The target is a polymerase nucleotidyl transferase domain-containing protein.

Target sequence: MYDNTELKILEQIYLKPGIHKRELSKQLKLGMPSIDYALKKIESLLKKQKSGNQIRYSLDYSKDALTPLLYNVEYLRLSKLPAKIKLSIKDFLKELKEKPIIVVIFGSYARGNYTKSSDIDILLVYQKVENEKQIENTAKKISMRTGTKINPVYLDYPVFKDSFHDPTKIFFKNLKKDKIILIGIDWWRQLKDEET

Starting nanobody binder, numbered sequentially along the chain: QVQLQESGGGLVQAGGSLRLSCAASGRGFFLPAMGWYRQAPGKERELVATITRYGETDYADSVRGRFTIARDNAKNTVYLQMNSLNPEDTAVYYCNAFALLPRTGDETDYWGQGTQVTVSS

The predicted pose of the binder on its target:
Amino acid sequence: MYDNTELKILEQIYLKPGIHKRELSKQLKLGMPSIDYALKKIESLLKKQKSGNQIRYSLDYSKDALTPLLYNVEYLRLSKLPAKIKLSIKDFLKELKEKPIIVVIFGSYARGNYTKSSDIDILLVYQKVENEKQIENTAKKISMRTGTKINPVYLDYPVFKDSFHDPTKIFFKNLKKDKIILIGIDWWRQLKDEET
Amino acid sequence: QVQLQESGGGLVQAGGSLRLSCAASGRGFFLPAMGWYRQAPGKERELVATITRYGETDYADSVRGRFTIARDNAKNTVYLQMNSLNPEDTAVYYCNAFALLPRTGDETDYWGQGTQVTVSS
């Protein structure tokens, strides 16, 4: 069981892979002894890389214990979005006839620089997309109902997996940086683990 | 798949201004980036400006400070405001959209037919 400080450190490392202890101290407004204590308690979930006199921290995605912890992190990030946006996403996902295995918010809402006119950019990954028209029609219907445009991007899983590992794919490089994962953290963790 | 329709080209005197527009249409596409390229007679097509879906811009050095690129994601439309035009800006201007295709995940470029910009001395 991890306390609030340990979870906040995990969140920072998740969002900023390769972060240094000093940056953690600044971001969380905690002294270095508190940071050191918390890092030691979660060290089995982390990878360390020495860079000069400093240690960079990233998550060890081989650890399945990360899955419930990352669900908690992503739930908290989702909870900070405007209620109207959360309801639009909920209604959209509820009305999809076929359910995706991975759902990711990206774009302005994931980056945190959204405006009132921002689209909800949402990635849907299926084992195989069977009905593209149903996805697009559902997005259009919810967009009209709620007044906020939903922009779905949908992919077959084999394509998503191959593209995830392809460093030349610009969309996927950006997606890894700026995303909120709503569904499929187990899939995502496995893909991240395969990168190492 | 994606069709690009340019407008706003024409003849203008040196020092003048023009505003180009390009609307993307089609089905099931996502456009991470859009931009403008130009090609003068006898020269290779060159980048003028790009803009990401999130508003990040980049400009060729020859137009920096004179041209402004903007984007309306709701309309899938990109604009190029061209100020302080000089005869060296004379070219065919091509709209470009960098697309992510549904299902396949292919990242590919689409091009408009081009619009002529002529700057007289």
């Amino acid at each position: 069981m991890y306390d609030n400080t340990e979870l906040k450190i995990l969140e920072q490392i998740y969002l900023k892979p390769g972060i240094h202890k000093r940056e953690l101290s600044k971001q969380l407004k905690l002294g270095m002894p508190s940071i050191d204590y918390a890092l030691k308690k979660i060290e089995s979930l982390l990878k360390k890389q020495k860079s000069g006199n400093q240690i960079r921290y990233s998550l060890d995605y081989s650890k399945d214990a990360l899955t419930p912890l990352l669900y908690n992190v992503e739930y908290l990030r989702l909870s900070k979005l405007p209620a109207k946006i959360k309801l639009s996403i909920k209604d959209f996902l509820k009305e999809l006839k076929e359910k995706p295995i991975i759902v990711v918010i990206f774009g302005s809402y994931a980056r945190g620089n959204y405006t009132k006119s921002s689209d909800i950019d949402i990635l849907l990954v299926y084992q195989k997309v069977e009905n593209e028209k149903q996805i697009e029609n559902t997005a259009k219907k919810i967009s009209m109902r709620t007044g906020t445009k939903i922009n779905p991007v949908y992919l077959d899983y084999p394509v998503f997996k191959d593209s995830f590992h392809d460093p030349t794919k610009i969309f996927f490089k950006n997606l890894k940086k700026d995303k909120i994962i709503l569904i499929g953290i187990d899939w995502w963790r496995q893909l991240k683990d395969e990168e190492t | 798949q994606v069709q690009l329709q340019e407008s706003g080209g024409g003849l203008v005197q040196a020092g003048g201004s023009l505003r180009l527009s390009c609307a993307a249409s089609g089905r099931g596409f996502f456009l991470p980036a859009m931009g403008w390229y130009r090609q003068a007679p006898g020269k290779e097509r060159e980048l003028v400006a790009t803009i990401t879906r999130y508003g990040e811009t980049d400009y060729a050095d020859s137009v920096r400070g004179r041209f402004t690129i903007a984007r309306d994601n709701a309309k899938n439309t990109v604009y190029l405001q061209m100020n302080s035009l000089n005869p060296e800006d004379t070219a065919v201007y091509y709209c470009n959209a960098f697309a992510l295709l549904p299902r396949t995940g292919d990242e590919t470029d689409y091009w408009g037919q081009g619009t002529q910009v002529t700057v007289s001395s």

All structures and outcomes described here are computed by a structural model and have not been verified by measurement.

## Variant 1: E107W

If E107W goes ahead, the parent, here the starting design, is predicted to be by far the better binder. In the parent, E107 in CDR3 lies against target K169 and hydrogen-bonds to the backbone of target I170 and F171. A carboxylate is well suited to accepting hydrogen bonds from backbone amides, a role the bulky indole of tryptophan cannot fill. The variant cannot be placed reliably on the target, so loss of this anchor is an inferred explanation. The parent is retained.

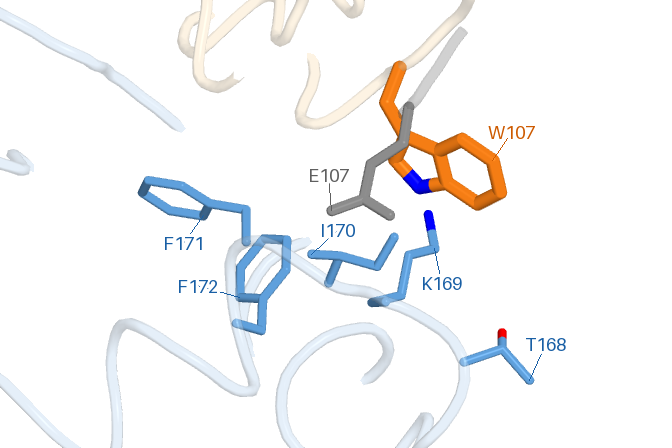
E107W laid onto the parent's pose near target K169, I170 and F171, with the old side chain in gray, the new one in orange and target residues in blue. Each close-up shows one of several predicted models, with close polar atoms joined by dashes; some don't hold up in repeat predictions, and the text doesn't count them.

## Variant 2: Y54W+R103Y

The predicted effect of Y54W+R103Y is weaker binding. The parent's Y54, in CDR2, rests against target G107 and R111. Its R103, in CDR3, contacts target V129, E132 and Y154, forms salt bridges with E132 and D156, and shares a main-chain hydrogen bond with Y154. Tyrosine at 103 gives up the charge that complements these acids, while tryptophan at 54 needs more room. Either could be responsible, and the variant's position on the target is uncertain. Neither replacement is kept.

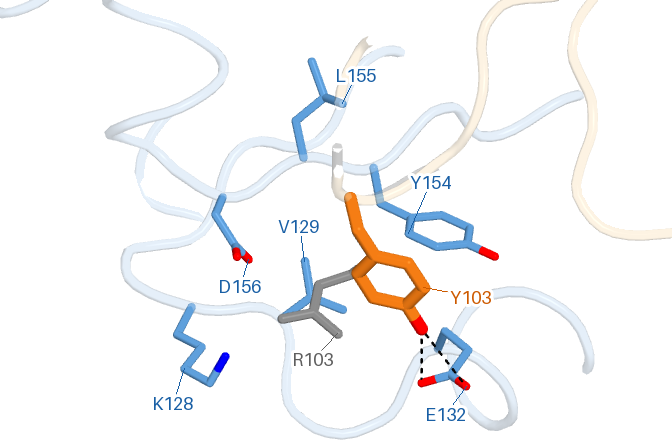
R103Y near target V129, E132, Y154 and D156.

## Variant 3: Y54S+P102G

The Y54S+P102G variant's predicted affinity for the target falls sharply. Serine removes the ring that covers target G107 and R111. In CDR3, glycine replaces a proline that sits against target Y154 and restricts the loop's backbone. Less contact surface and a more flexible loop are both plausible costs, but they cannot be separated, and the model finds no dependable binding arrangement. The parent stands.

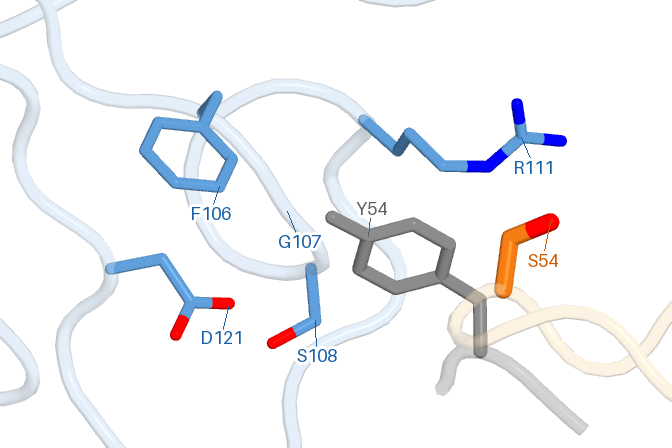
Y54S near target G107 and R111.

## Variant 4: L100V+R103G

With L100V+R103G in place, the parent is expected to outperform the variant by a wide margin. L100, in CDR3, makes a hydrophobic contact with target F171, which the shorter valine may struggle to reach. Glycine at 103 removes the entire side chain that pairs with target E132 and D156, and may loosen the loop as well. These are inferences from the parent, since the variant has no well-defined placement. Both replacements are discarded.

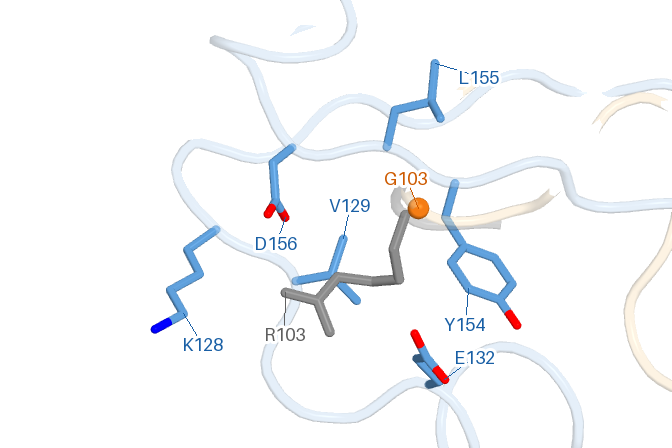
R103G near target E132, Y154 and D156.

## Variant 5: Y54H+R103K

Y54H+R103K is predicted to weaken binding. Both replacements are fairly conservative: histidine offers target G107 and R111 a smaller, more polar ring, and lysine keeps a positive charge for target E132 and D156. Lysine, however, lacks arginine's reach and its broad hydrogen-bonding head. The modelled complex is again unreliable, so it is unclear which difference matters. The parent is unchanged.

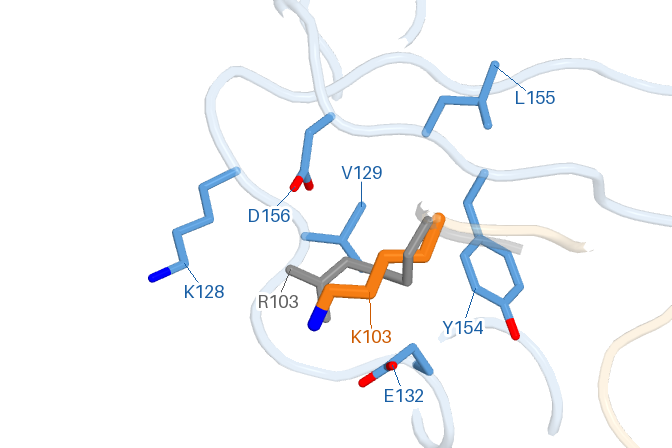
R103K near target E132, Y154 and D156.

## Variant 6: L101F+T104I

The computed affinity of the L101F+T104I variant decreases greatly. Both positions are in CDR3, where the parent's L101 only grazes target L155 and its T104 only grazes target V159. Larger or more hydrophobic side chains might seem suited to such neighbors, yet the variant finds no convincing fit. The parent's marginal contacts do not explain so large a loss, although a disturbed loop conformation could. The pair is not carried forward.

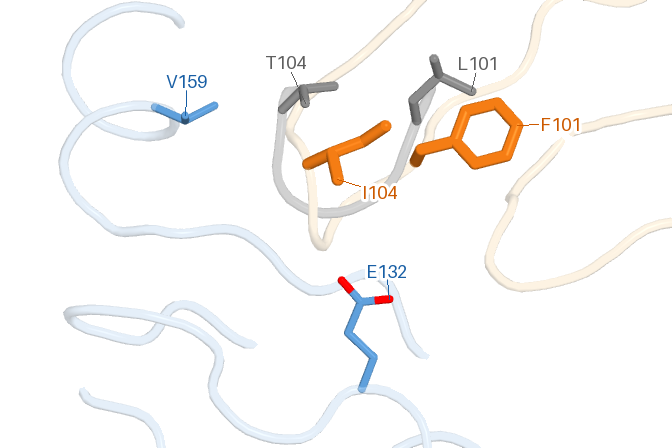
L101F+T104I laid onto the parent's pose, with target E132 and V159.

## Variant 7: P32I+G105A

If P32I+G105A is adopted, the parent is predicted to be far outperformed. P32, in CDR1, has no consistent contact with the target, whereas I32 reaches target F171, joining binder F30 and L100 around that ring. In CDR3, A105 preserves the backbone hydrogen bond that glycine makes to target K169 and adds a contact with target F172.

Elsewhere, binder P102 shifts from target Y154 to V153, binder R103 leaves target V129, and the salt bridge between binder R27 and target E136 is lost. Better coverage of the adjacent target phenylalanines probably outweighs these losses, though neither replacement can be credited alone. This variant becomes the parent.

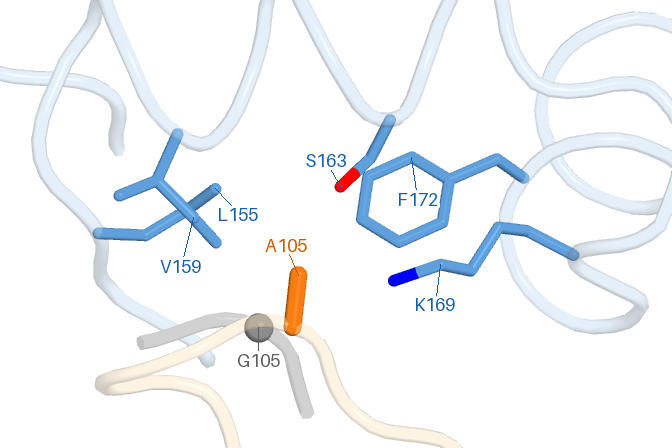
G105A near target K169 and F172.

## Variant 8: Y54F+A105S

The expected effect of Y54F+A105S is that binding gets weaker. F54 keeps the contacts of tyrosine with target G107 and R111. S105 keeps the backbone hydrogen bond to target K169 and the contact with F172, and adds hydrogen bonds to target S163 and K169. The contacts therefore do not account for the decline. A hydroxyl at 105 may cost more to desolvate than its bonds repay, or the hydroxyl at 54 may be missed. The parent keeps Y54 and A105.

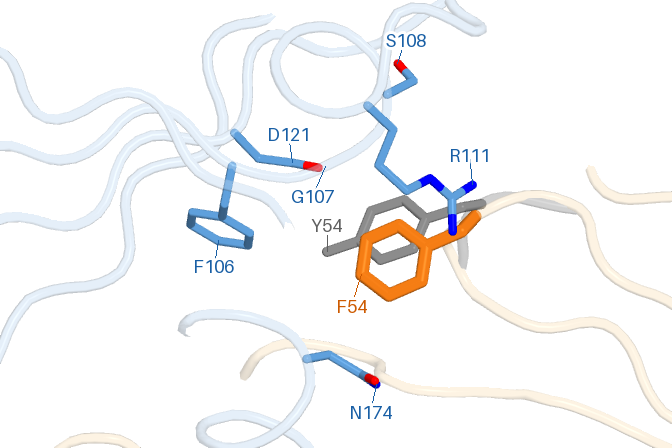
Y54F near target G107 and R111.

## Variant 9: F30N

The F30N variant's modelled affinity for the target decreases. In the parent, the CDR1 phenylalanine nestles among target F106, N151, V153 and F171. The smaller, polar asparagine retains only V153. CDR3 also adjusts: binder P102 moves from target V153 to Y154, and binder R103 gains contact with target V129 and a salt bridge with D156. These gains apparently do not compensate for vacating a largely hydrophobic site. F30 is retained.

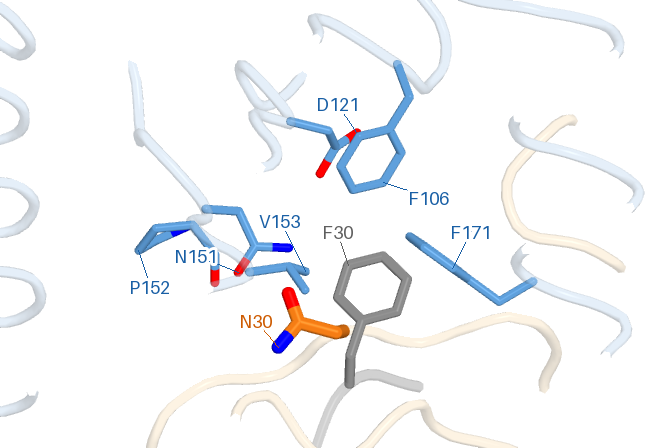
F30N near target F106, N151, V153 and F171.

## Variant 10: E56Y

If E56Y is introduced, the parent is predicted to remain the better binder. E56, in CDR2, forms a salt bridge with target R111, whereas tyrosine merely brushes that residue. An aromatic ring can stack on arginine, but no substantial contact of that kind appears here. The lost charge pair is the most likely cause, and E56 stays.

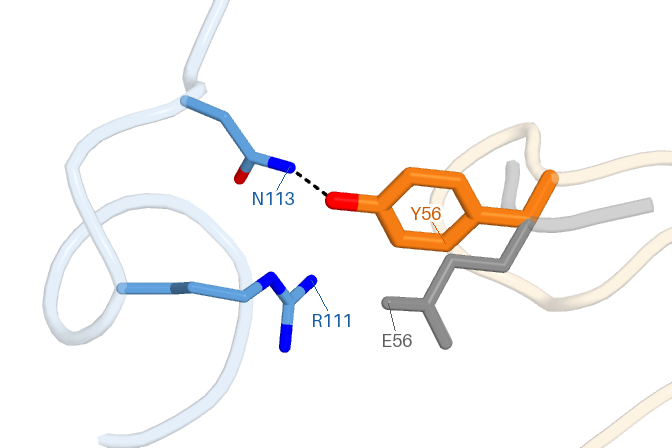
E56Y near target R111 and N113.

## Variant 11: T108V+D109H

The predicted effect of T108V+D109H is stronger binding. Neither CDR3 position makes a persistent contact with the target before or after replacement, so direct interactions do not explain the gain. Valine removes a hydroxyl and histidine removes a negative charge, immediately after the anchoring binder residue E107. An effect on loop shape or overall charge is possible but unproven. Both replacements pass into the new parent.

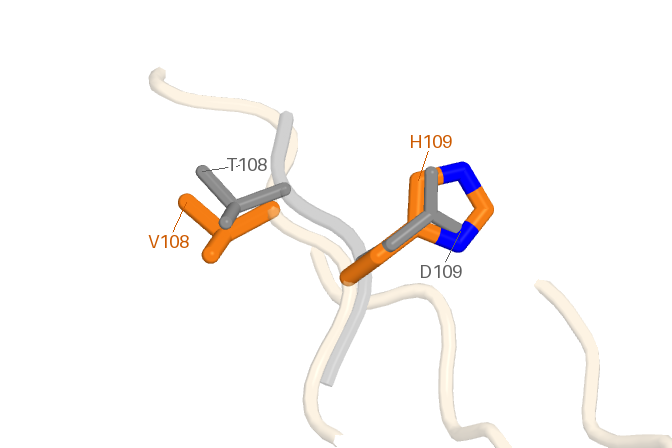
T108V+D109H, with no target residue close enough to be drawn.

## Variant 12: R53K

The R53K variant's predicted affinity is essentially maintained. R53, in CDR2, forms salt bridges with target D119 and D121, and lysine reproduces them. This acidic patch appears to accept a positive charge from either side chain, with no particular need for arginine's geometry. As the variant offers no clear advantage, the parent keeps R53.

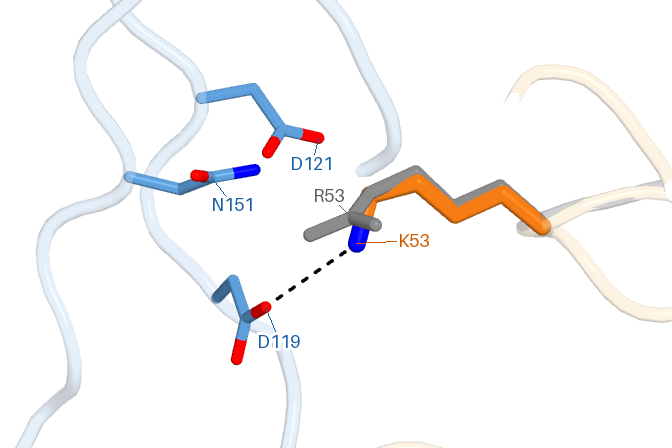
R53K near target D119 and D121.

## Variant 13: F30Y+E107D

If F30Y+E107D goes ahead, the parent is expected to be much the better binder. Y30 preserves the parent's contacts with target F106, D121, V153 and F171 and adds a hydrogen bond to D121. D107 loses glutamate's hydrogen bonds to the backbone of target I170 and F171, and only skims T168, K169 and I170.

Aspartate has the same charge but is one methylene shorter, so insufficient reach is a plausible explanation, consistent with the importance of this anchor suggested by E107W. A penalty for burying the hydroxyl of Y30 cannot be excluded. Neither replacement is kept.

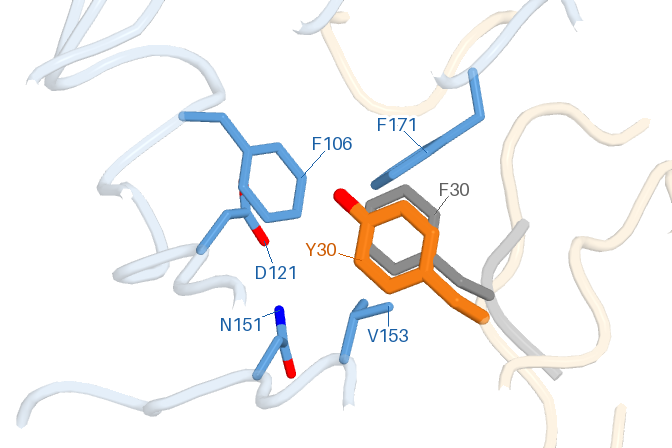
F30Y near target F106, D121, V153 and F171.

## Variant 14: A105L

A105L is predicted to make binding much weaker. Leucine keeps the backbone hydrogen bond to target K169 and the contact with F172, and extends to target L155 and V159. The rest of the interface shifts, however. Binder F30 loses target F171 while gaining N151, binder P102 loses target V153, and binder R103 settles against target V129 and Y154. The larger side chain may act as a wedge, gaining local contacts while displacing more valuable ones. A105 is retained.

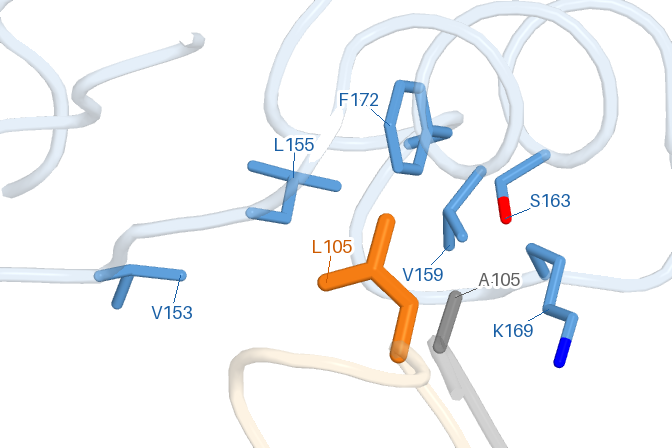
A105L near target L155, V159, K169 and F172.

## Variant 15: P102F

The P102F variant's computed affinity for the target increases. The parent's proline contacts target V153, whereas phenylalanine spans both V153 and Y154. In earlier models proline alternates between these strand residues, and the larger ring probably helps by covering them together. A backbone hydrogen bond also appears between binder framework residue A74 and target K149, which may contribute. The replacement is carried forward.

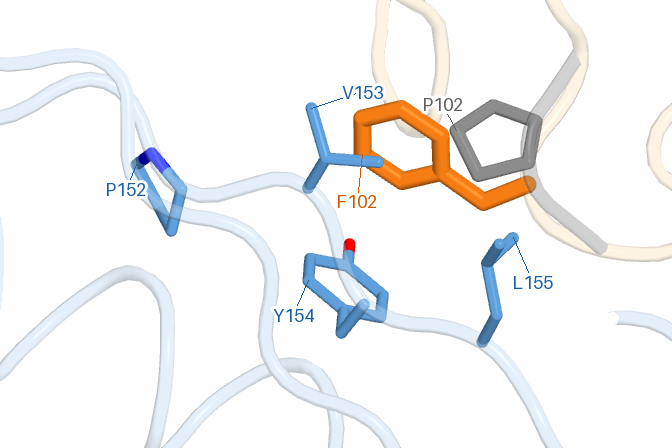
P102F near target V153 and Y154.

## The resulting design

The best design overall is P32I+P102F+G105A+T108V+D109H. It is predicted to bind far better than the starting nanobody, and its interface is modelled with confidence.

Final sequence: QVQLQESGGGLVQAGGSLRLSCAASGRGFFLIAMGWYRQAPGKERELVATITRYGETDYADSVRGRFTIARDNAKNTVYLQMNSLNPEDTAVYYCNAFALLFRTADEVHYWGQGTQVTVSS

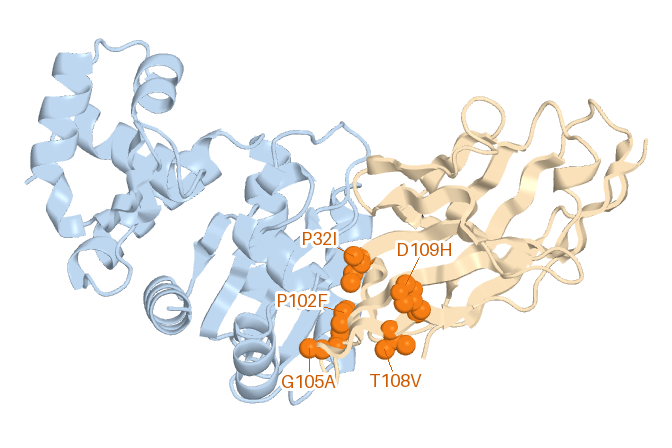
The whole final complex, with the target in pale blue, the binder in pale orange and side chains that differ from the start as orange spheres.

## What the predictions favor

The predictions favor hydrophobic coverage of target I170, F171 and F172 and of the nearby F106, V153 and Y154. Binder F30, I32 and L100 surround F171, and binder F98 covers I170. Phenylalanine is preferred to asparagine at binder position 30 and to proline at 102. Position 105 suits a small nonpolar residue, with alanine contacting target F172 while its backbone bonds to K169.

The polar contacts favor glutamate at binder position 107, long enough to reach the backbone of target I170 and F171. They also favor an acid at 56 opposite target R111, and either arginine or lysine at 53 opposite target D119 and D121. Binder R27 pairs with target E136 in the final model, although that contact comes and goes.

Binder Y54 and R103 are reasonable to keep, but neither is tested alone, and R103 is not among the final model's steady contacts. V108 and H109 are favored as a pair, for reasons the contacts do not reveal.

The modelled results argue against bulk at 105, a small polar residue at 30, loss of the acid at 56 and, more tentatively, shortening the side chain at 107 or introducing glycine at 102 or 103. Additional contacts or hydrogen bonds do not by themselves raise the predicted affinity, particularly when existing anchors are lost in exchange.